The site on this target, a cytidine deaminase from Thermoproteaceae, poses a problem of mixed chemistry. It is largely helical, with acidic, basic and amide side chains lying among leucine, methionine and aromatic rings. A binder has to cover the nonpolar patches while accommodating the polar groups around them. Here a 93-residue minibinder meets it mainly through strands and loops.

Target sequence: MDEEVNRAIQLAESYLSNSYSPYSGIKVAAVAITSDGKMFPGVNVENSSYGLTICAERVAVFRAVTEGYRRIKAVVVVSNRDEIYPCGACLQVMAEFNVEEVYVASRGGIKRFKLSELLPRPFSLGAQRT

Starting binder: GKHKAFVSIDLKGGYRSYELEIKSEKSAKKSVAKIKELFKKGKLEKLYIAFNYQFDKKDIKRFVKELKKYFDVKAEEDHLGDIFIDIYKKKKN

In silico complex, binder last:
Amino acid sequence: MDEEVNRAIQLAESYLSNSYSPYSGIKVAAVAITSDGKMFPGVNVENSSYGLTICAERVAVFRAVTEGYRRIKAVVVVSNRDEIYPCGACLQVMAEFNVEEVYVASRGGIKRFKLSELLPRPFSLGAQRT
Amino acid sequence: GKHKAFVSIDLKGGYRSYELEIKSEKSAKKSVAKIKELFKKGKLEKLYIAFNYQFDKKDIKRFVKELKKYFDVKAEEDHLGDIFIDIYKKKKN
Repeated sequence: MDEEVNRAIQLAESYLSNSYSPYSGIKVAAVAITSDGKMFPGVNVENSSYGLTICAERVAVFRAVTEGYRRIKAVVVVSNRDEIYPCGACLQVMAEFNVEEVYVASRGGIKRFKLSELLPRPFSLGAQRT
Repeated sequence: GKHKAFVSIDLKGGYRSYELEIKSEKSAKKSVAKIKELFKKGKLEKLYIAFNYQFDKKDIKRFVKELKKYFDVKAEEDHLGDIFIDIYKKKKN
């Protein structure tokens, strides 16, 4: 776990400069780690219509999904700023694909969270409908 | 150009990120010197670096060749063409 997470953080760092963030200057990169250990990077892509901006975490998850993966065991996040945590939309997307753990790298270290600690009651069409 | 490599270390007291350049023999040697400094300063046994697929493989090979003068090095390419470099302190004789 420590070795795999560190490699994912290094990979995310290597993609950070590919962020499209001309409006805020905040660069975020993420890596989705599948259950079989495949890694899929993503970067944030800003839009002048801010509601259309997409976070790095979602891009990473969607890249994995595009390749046919449906289970993402972990997501790592790095930024050119300190302590960038996933937003609620990103957490909900992670819940859809059974993400168990989220890692946030910052100057304060690498922090590990269970997804349930960040989003304890995600929206679900199954149990919540009844 | 536009592609930058970083080495990031989780040290006691915090996570640190250091920029590496490998586009020339001179810059590759400087980057290896930085890695030697980090091993000594942090008393490290191992270090990880990733280069995304956009990096020139010839630059990476030259960098690994220079690293191997001082370290045990394992390099692996993933399914997307990204390269992972695992760097280990050489065993004492």

Every structure here is modelled, and each verdict comes from a predicted interface score, not a measured affinity. Each candidate is built on the best design so far and compared with it. All replacements are in the binder.

## Candidate 1: position 48

With p.Tyr48Ser, the score is essentially unchanged. On the binder's third strand, Tyr48 rests against target Glu3 and Asn6, whereas the small serine only grazes target Asn6 and Gln10. Elsewhere, binder Lys2 gains a hydrogen bond to target Ser17, binder Lys46 pairs with target Glu3, and binder Phe84 leaves target Met39. The ring seems dispensable, or its loss is offset. The starting design stays.

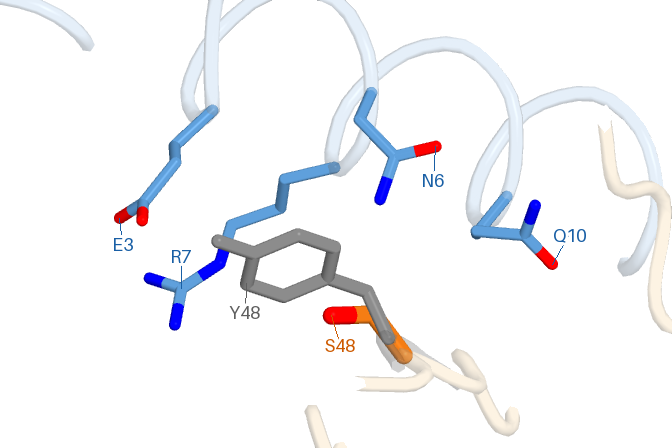
p.Tyr48Ser near target Glu3, Asn6, Arg7 and Gln10, with the old side chain gray, the new one orange and target residues blue. Only one of the repeated predictions is pictured each time, with dashes for its possible hydrogen bonds; the discussion ignores those that don't recur across predictions.

## Candidate 2: position 48

The replacement p.Tyr48Gln also scores about level. Glutamine lies against target Asn6 and hydrogen-bonds to it, but gives up the contact with target Glu3. The changes elsewhere match those seen with serine. An amide appears to suit this polar spot no better than a ring, and Tyr48 remains.

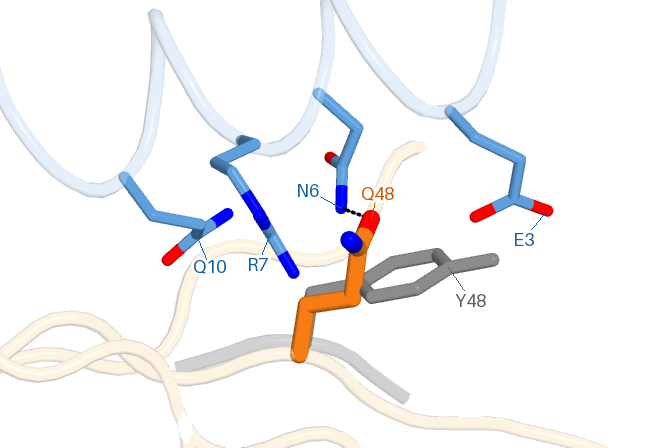
p.Tyr48Gln beside target Glu3, Asn6, Arg7 and Gln10.

## Candidate 3: positions 10 and 17

Together, p.Asp10Glu and p.Ser17His make no appreciable difference to the score. On the first strand, Asp10 packs against target Ile110, while the longer glutamate only skims it and target Gly109. On the second, histidine hydrogen-bonds to target Glu13, which serine scarcely reached, but binder Phe6 loses its packing there. Gains and losses may cancel, and neither replacement is kept.

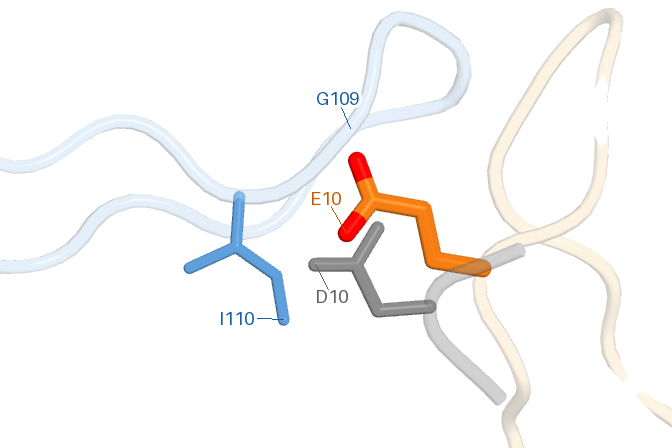
p.Asp10Glu with target Gly109 and Ile110.

## Candidate 4: position 74

Predicted binding holds steady with p.Lys74Ile. Lys74, on the fourth strand, puts a positive charge near target Arg7, and isoleucine makes no lasting contact. Removing that apparent repulsion brings no benefit, perhaps because it is weak between flexible side chains. Lysine stays.

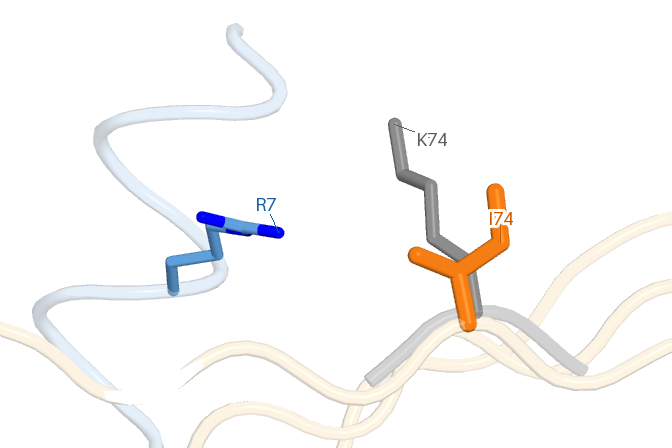
p.Lys74Ile and target Arg7.

## Candidate 5: position 50

The candidate carrying p.Ala50Leu is a far poorer predicted binder. Ala50 sets its methyl group against target Gln10 and Leu11 from the third strand. With leucine, the binder cannot be placed reliably, so there are no new contacts to read. A plausible inference is that the strand lies too close to the helix for a bulkier group. Alanine is retained.

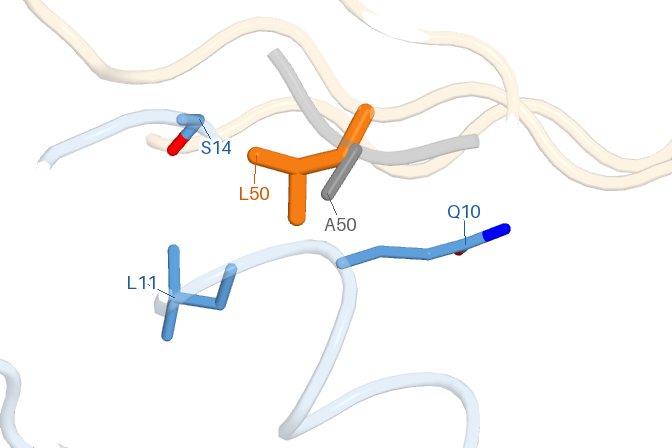
p.Ala50Leu with target Gln10, Leu11 and Ser14.

## Candidate 6: position 82

By the score, p.Asp82Ile is greatly inferior. Asp82, on the fifth strand, packs against target Leu11 and Tyr15 and hydrogen-bonds to that tyrosine. The isoleucine model gives no trustworthy binding arrangement. Although its neighbors are largely nonpolar, this position may need a hydrogen-bond acceptor, or may not fit a side chain branched so near the backbone. Aspartate stays.

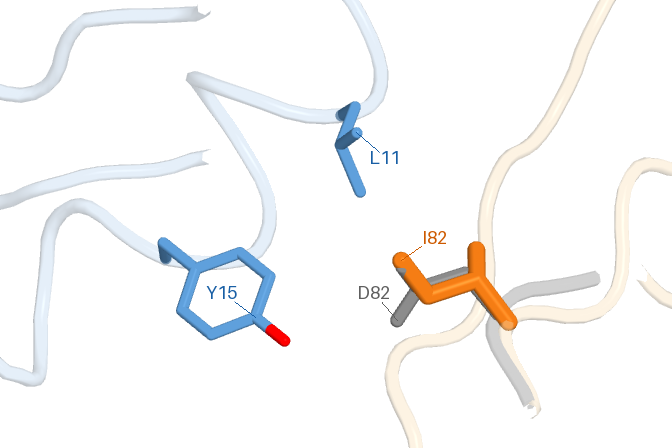
p.Asp82Ile beside target Leu11 and Tyr15.

## Candidate 7: positions 17 and 48

Combining p.Ser17Asp with p.Tyr48His gives a poorer predicted binder. Histidine preserves the tyrosine's packing against target Glu3 and Asn6, while aspartate brings a negative charge close to target Glu13, which serine only brushed. Repulsion is the likelier cause, given that position 48 tolerates serine and glutamine, but neither replacement is tested alone. Both are dropped.

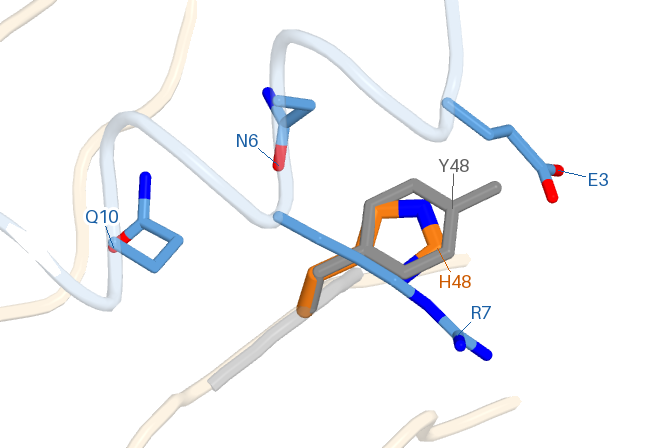
p.Tyr48His near target Glu3, Asn6, Arg7 and Gln10.

## Candidate 8: position 15

The replacement p.Tyr15Arg is superior by the score. On the binder's second strand, tyrosine contacts target Ile9, Ala105, Ser106, Gly109 and Ile110, hydrogen-bonds to target Glu13, and shares a backbone hydrogen bond with target Arg107. Arginine keeps that backbone link and lies along target Ser106, Arg107, Gly109 and Ile110. The other contacts disappear, as does a backbone hydrogen bond between binder Ser8 and target Gln10.

A flexible chain may follow the target loop more comfortably than a rigid ring, though the contacts alone do not explain the gain. This becomes the best design so far.

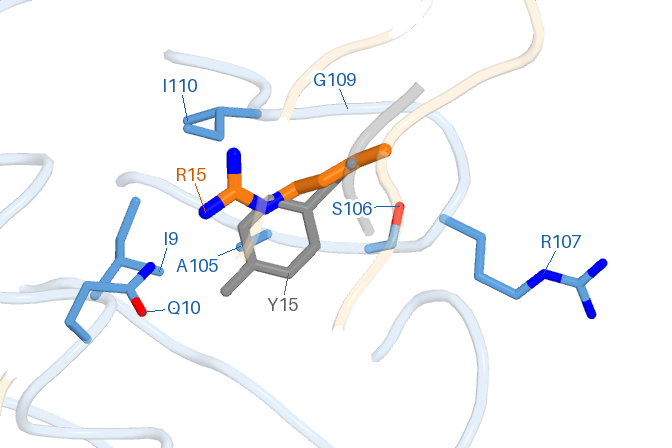
p.Tyr15Arg among target Ile9, Gln10, Ala105, Ser106, Arg107, Gly109 and Ile110.

## Candidate 9: position 76

Adding p.Glu76Gln leaves the score much as it was. Glu76, on the fourth strand, forms a salt bridge with target Arg7, and neutral glutamine has no stable contact. Meanwhile binder Tyr48 gains a hydrogen bond to target Glu3, and binder Asp86 no longer crowds that acid. The bridge appears expendable on its own, but the replacement is not adopted.

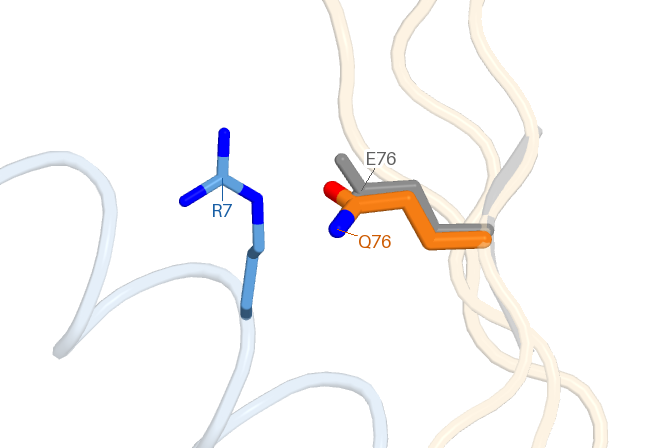
p.Glu76Gln and target Arg7.

## Candidate 10: positions 76 and 86

The pair p.Glu76Tyr and p.Asp86His is inferior by the score. Glu76 and Asp86, the latter on the fifth strand, both form salt bridges with target Arg7. Now tyrosine hydrogen-bonds to the arginine and histidine packs against it. Losing both acidic partners may outweigh relief of the repulsion between binder Asp86 and target Glu3, although the two effects cannot be separated. Both acids stay.

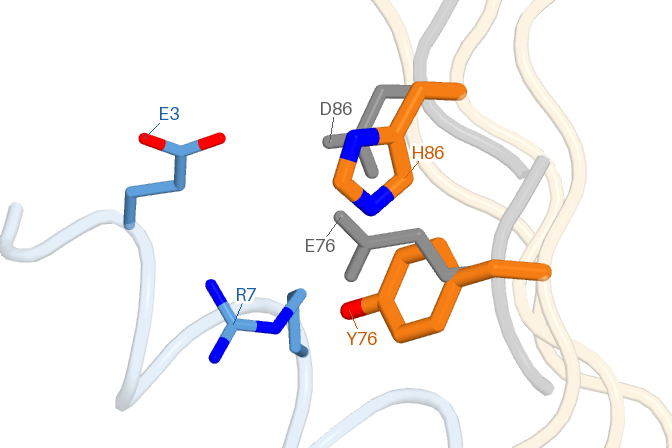
p.Asp86His and p.Glu76Tyr with target Glu3 and Arg7.

## Candidate 11: positions 14 and 86

With p.Gly14Ile and p.Asp86Asn, the design is a poorer predicted binder. Loop position 14 has only marginal contact with target Arg107, before and after. Asparagine trades the salt bridge to target Arg7 for a hydrogen bond to target Glu3, and binder Phe6 comes off target Glu13. The lost bridge could be responsible, but so could stiffening a glycine loop. Neither replacement carries forward.

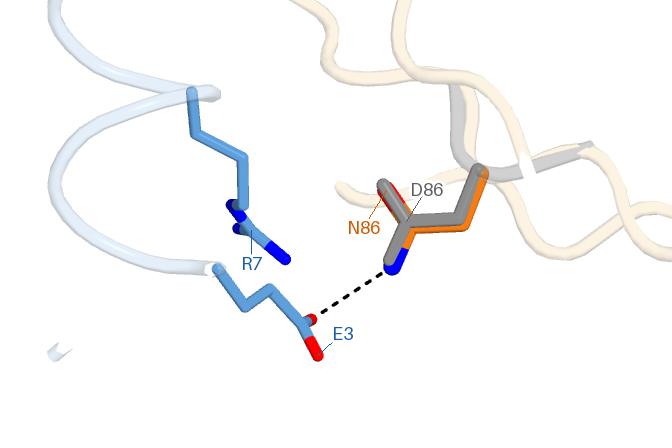
p.Asp86Asn with target Glu3 and Arg7.

## Candidate 12: position 44

A better predicted binder results from p.Leu44His. Neither leucine nor histidine in this loop makes sustained contact with the target. Elsewhere, target Gln10 gains a backbone hydrogen bond with binder Phe6 and hydrogen bonds with binder Ser8 and Arg15, while binder Asp82 stops packing against target Tyr15. The effect is presumably indirect, and how it arises is unclear. His44 joins Arg15 in the best design so far.

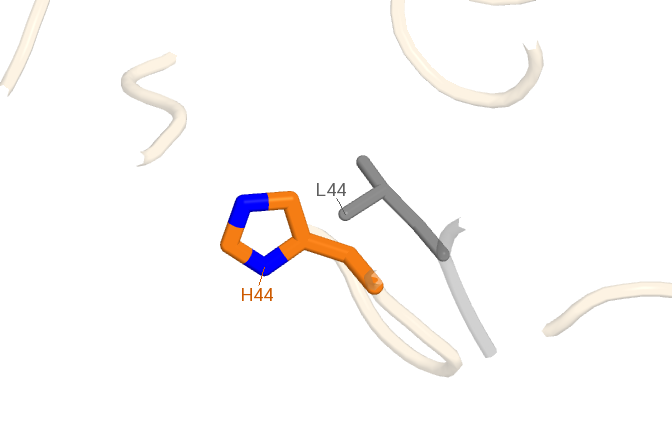
p.Leu44His, with no target residue close enough to be drawn.

## Candidate 13: position 88

The score hardly responds to p.Tyr88Met. Tyr88, on the fifth strand, only brushes target Glu3, and methionine makes no persistent contact. Binder Lys46 picks up a salt bridge to target Glu3 without evident benefit. The position looks peripheral, and tyrosine remains.

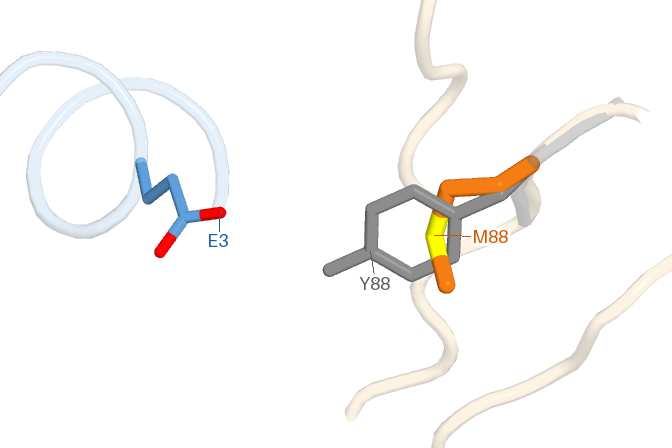
p.Tyr88Met near target Glu3.

## Candidate 14: position 6

Introducing p.Phe6Glu makes the design far inferior by the score. Phe6, on the first strand, packs against target Glu13 and has a backbone hydrogen bond with target Gln10. Glutamate loses both and sets one acid beside another. The binder shifts, and hydrogen bonds from binder Lys2 to target Ser17 and from binder Arg15 to target Gln10 are lost. Removing the ring probably unseats the strand, with repulsion possibly adding to the cost. Phe6 stays.

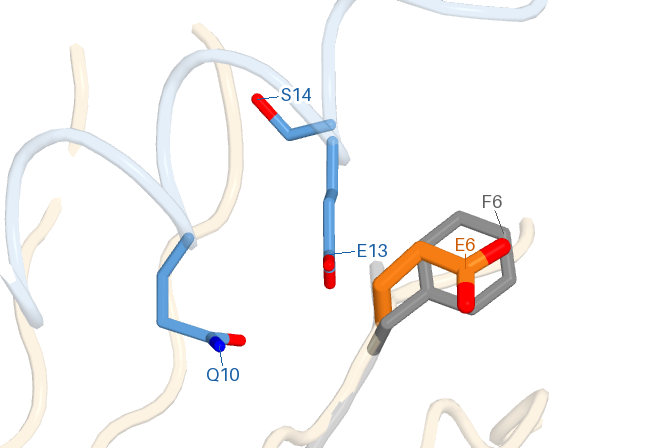
p.Phe6Glu with target Gln10, Glu13 and Ser14.

## Candidate 15: positions 49 and 52

Taken together, p.Ile49Val and p.Asn52Gln are superior by the score. Position 49, on the third strand, just grazes target Gln10 either way. In the following loop, Asn52 hydrogen-bonds to the backbone of target Ser14 and packs against target Tyr15. Glutamine keeps both, adds a bond from its own backbone to Ser14, and hydrogen-bonds to target Asn18, which binder Gln54 releases.

Binder Lys4 also gains a backbone hydrogen bond with target Ser14, and binder Asp82 replaces binder Tyr53 in packing against target Tyr15. The longer amide plausibly helps, but a contribution from valine cannot be excluded. Both enter the best design so far.

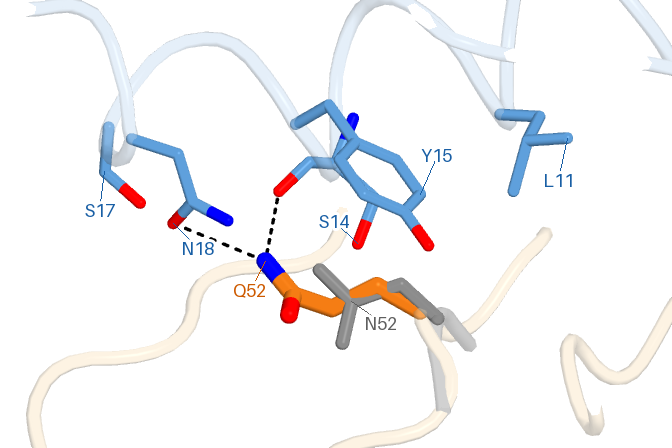
p.Asn52Gln among target Leu11, Ser14, Tyr15, Ser17 and Asn18.

## Candidate 16: position 6

The candidate with p.Phe6Asn is a much poorer predicted binder. Asparagine still touches target Glu13 but loses the backbone hydrogen bond with target Gln10. Binder Ser8 gains one there, yet links from binder Lys4, Arg15 and Lys74 to target Ser14, Gln10 and Glu3, respectively, disappear. Since a neutral amide fares badly too, charge alone is unlikely to explain the glutamate result; the large nonpolar ring seems to matter. Phenylalanine is retained.

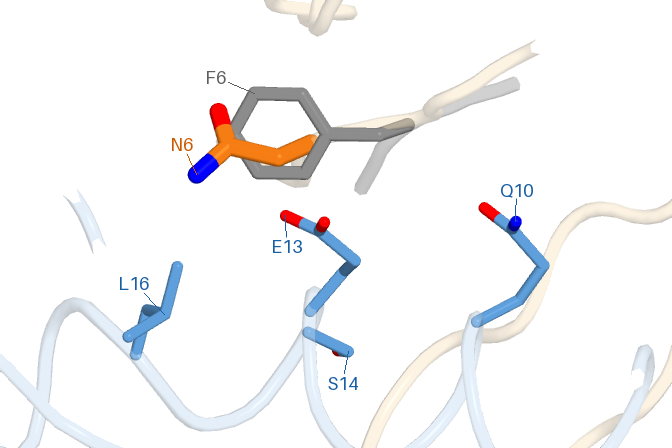
p.Phe6Asn with target Gln10, Glu13, Ser14 and Leu16.

## The resulting design

The best design overall is candidate 15, carrying p.Tyr15Arg, p.Leu44His, p.Ile49Val and p.Asn52Gln. It is a far better predicted binder than the starting design, and its interface is modelled with confidence.

Final binder: GKHKAFVSIDLKGGRRSYELEIKSEKSAKKSVAKIKELFKKGKHEKLYVAFQYQFDKKDIKRFVKELKKYFDVKAEEDHLGDIFIDIYKKKKN

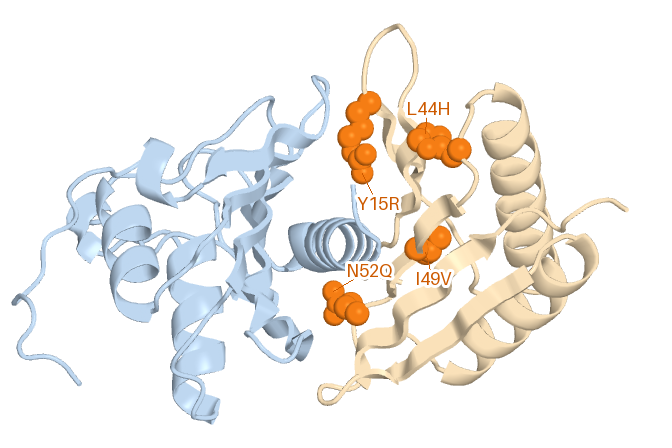
The whole final complex, with the target pale blue, the binder pale orange and side chains that differ from the start as orange spheres.

## What the target wants

The predictions favor a close fit along the target helix from Gln10 to Tyr15. On the binder, that means a large nonpolar ring at position 6 against target Glu13, a small side chain at 50 over target Gln10 and Leu11, and aspartate at 82 to hydrogen-bond with target Tyr15. Binder Phe84 and His79 cover the neighboring surface around target Met39, though neither is varied.

Around this center, the models prefer arginine to tyrosine at binder position 15, along the target's Arg107 loop. They also favor glutamine at 52, reaching target Ser14 and Asn18, tested only together with Val49, and histidine at 44, apparently for indirect reasons. Target Arg7 seems to want an acidic partner, with binder Asp86 the more prudent one to keep. Binder positions 48, 74 and 88 tolerate the single replacements tried, without gain.

The predictions argue against extra bulk at binder position 50, isoleucine at 82, polar substitutes for Phe6 and, more tentatively, an acid at 17 facing target Glu13.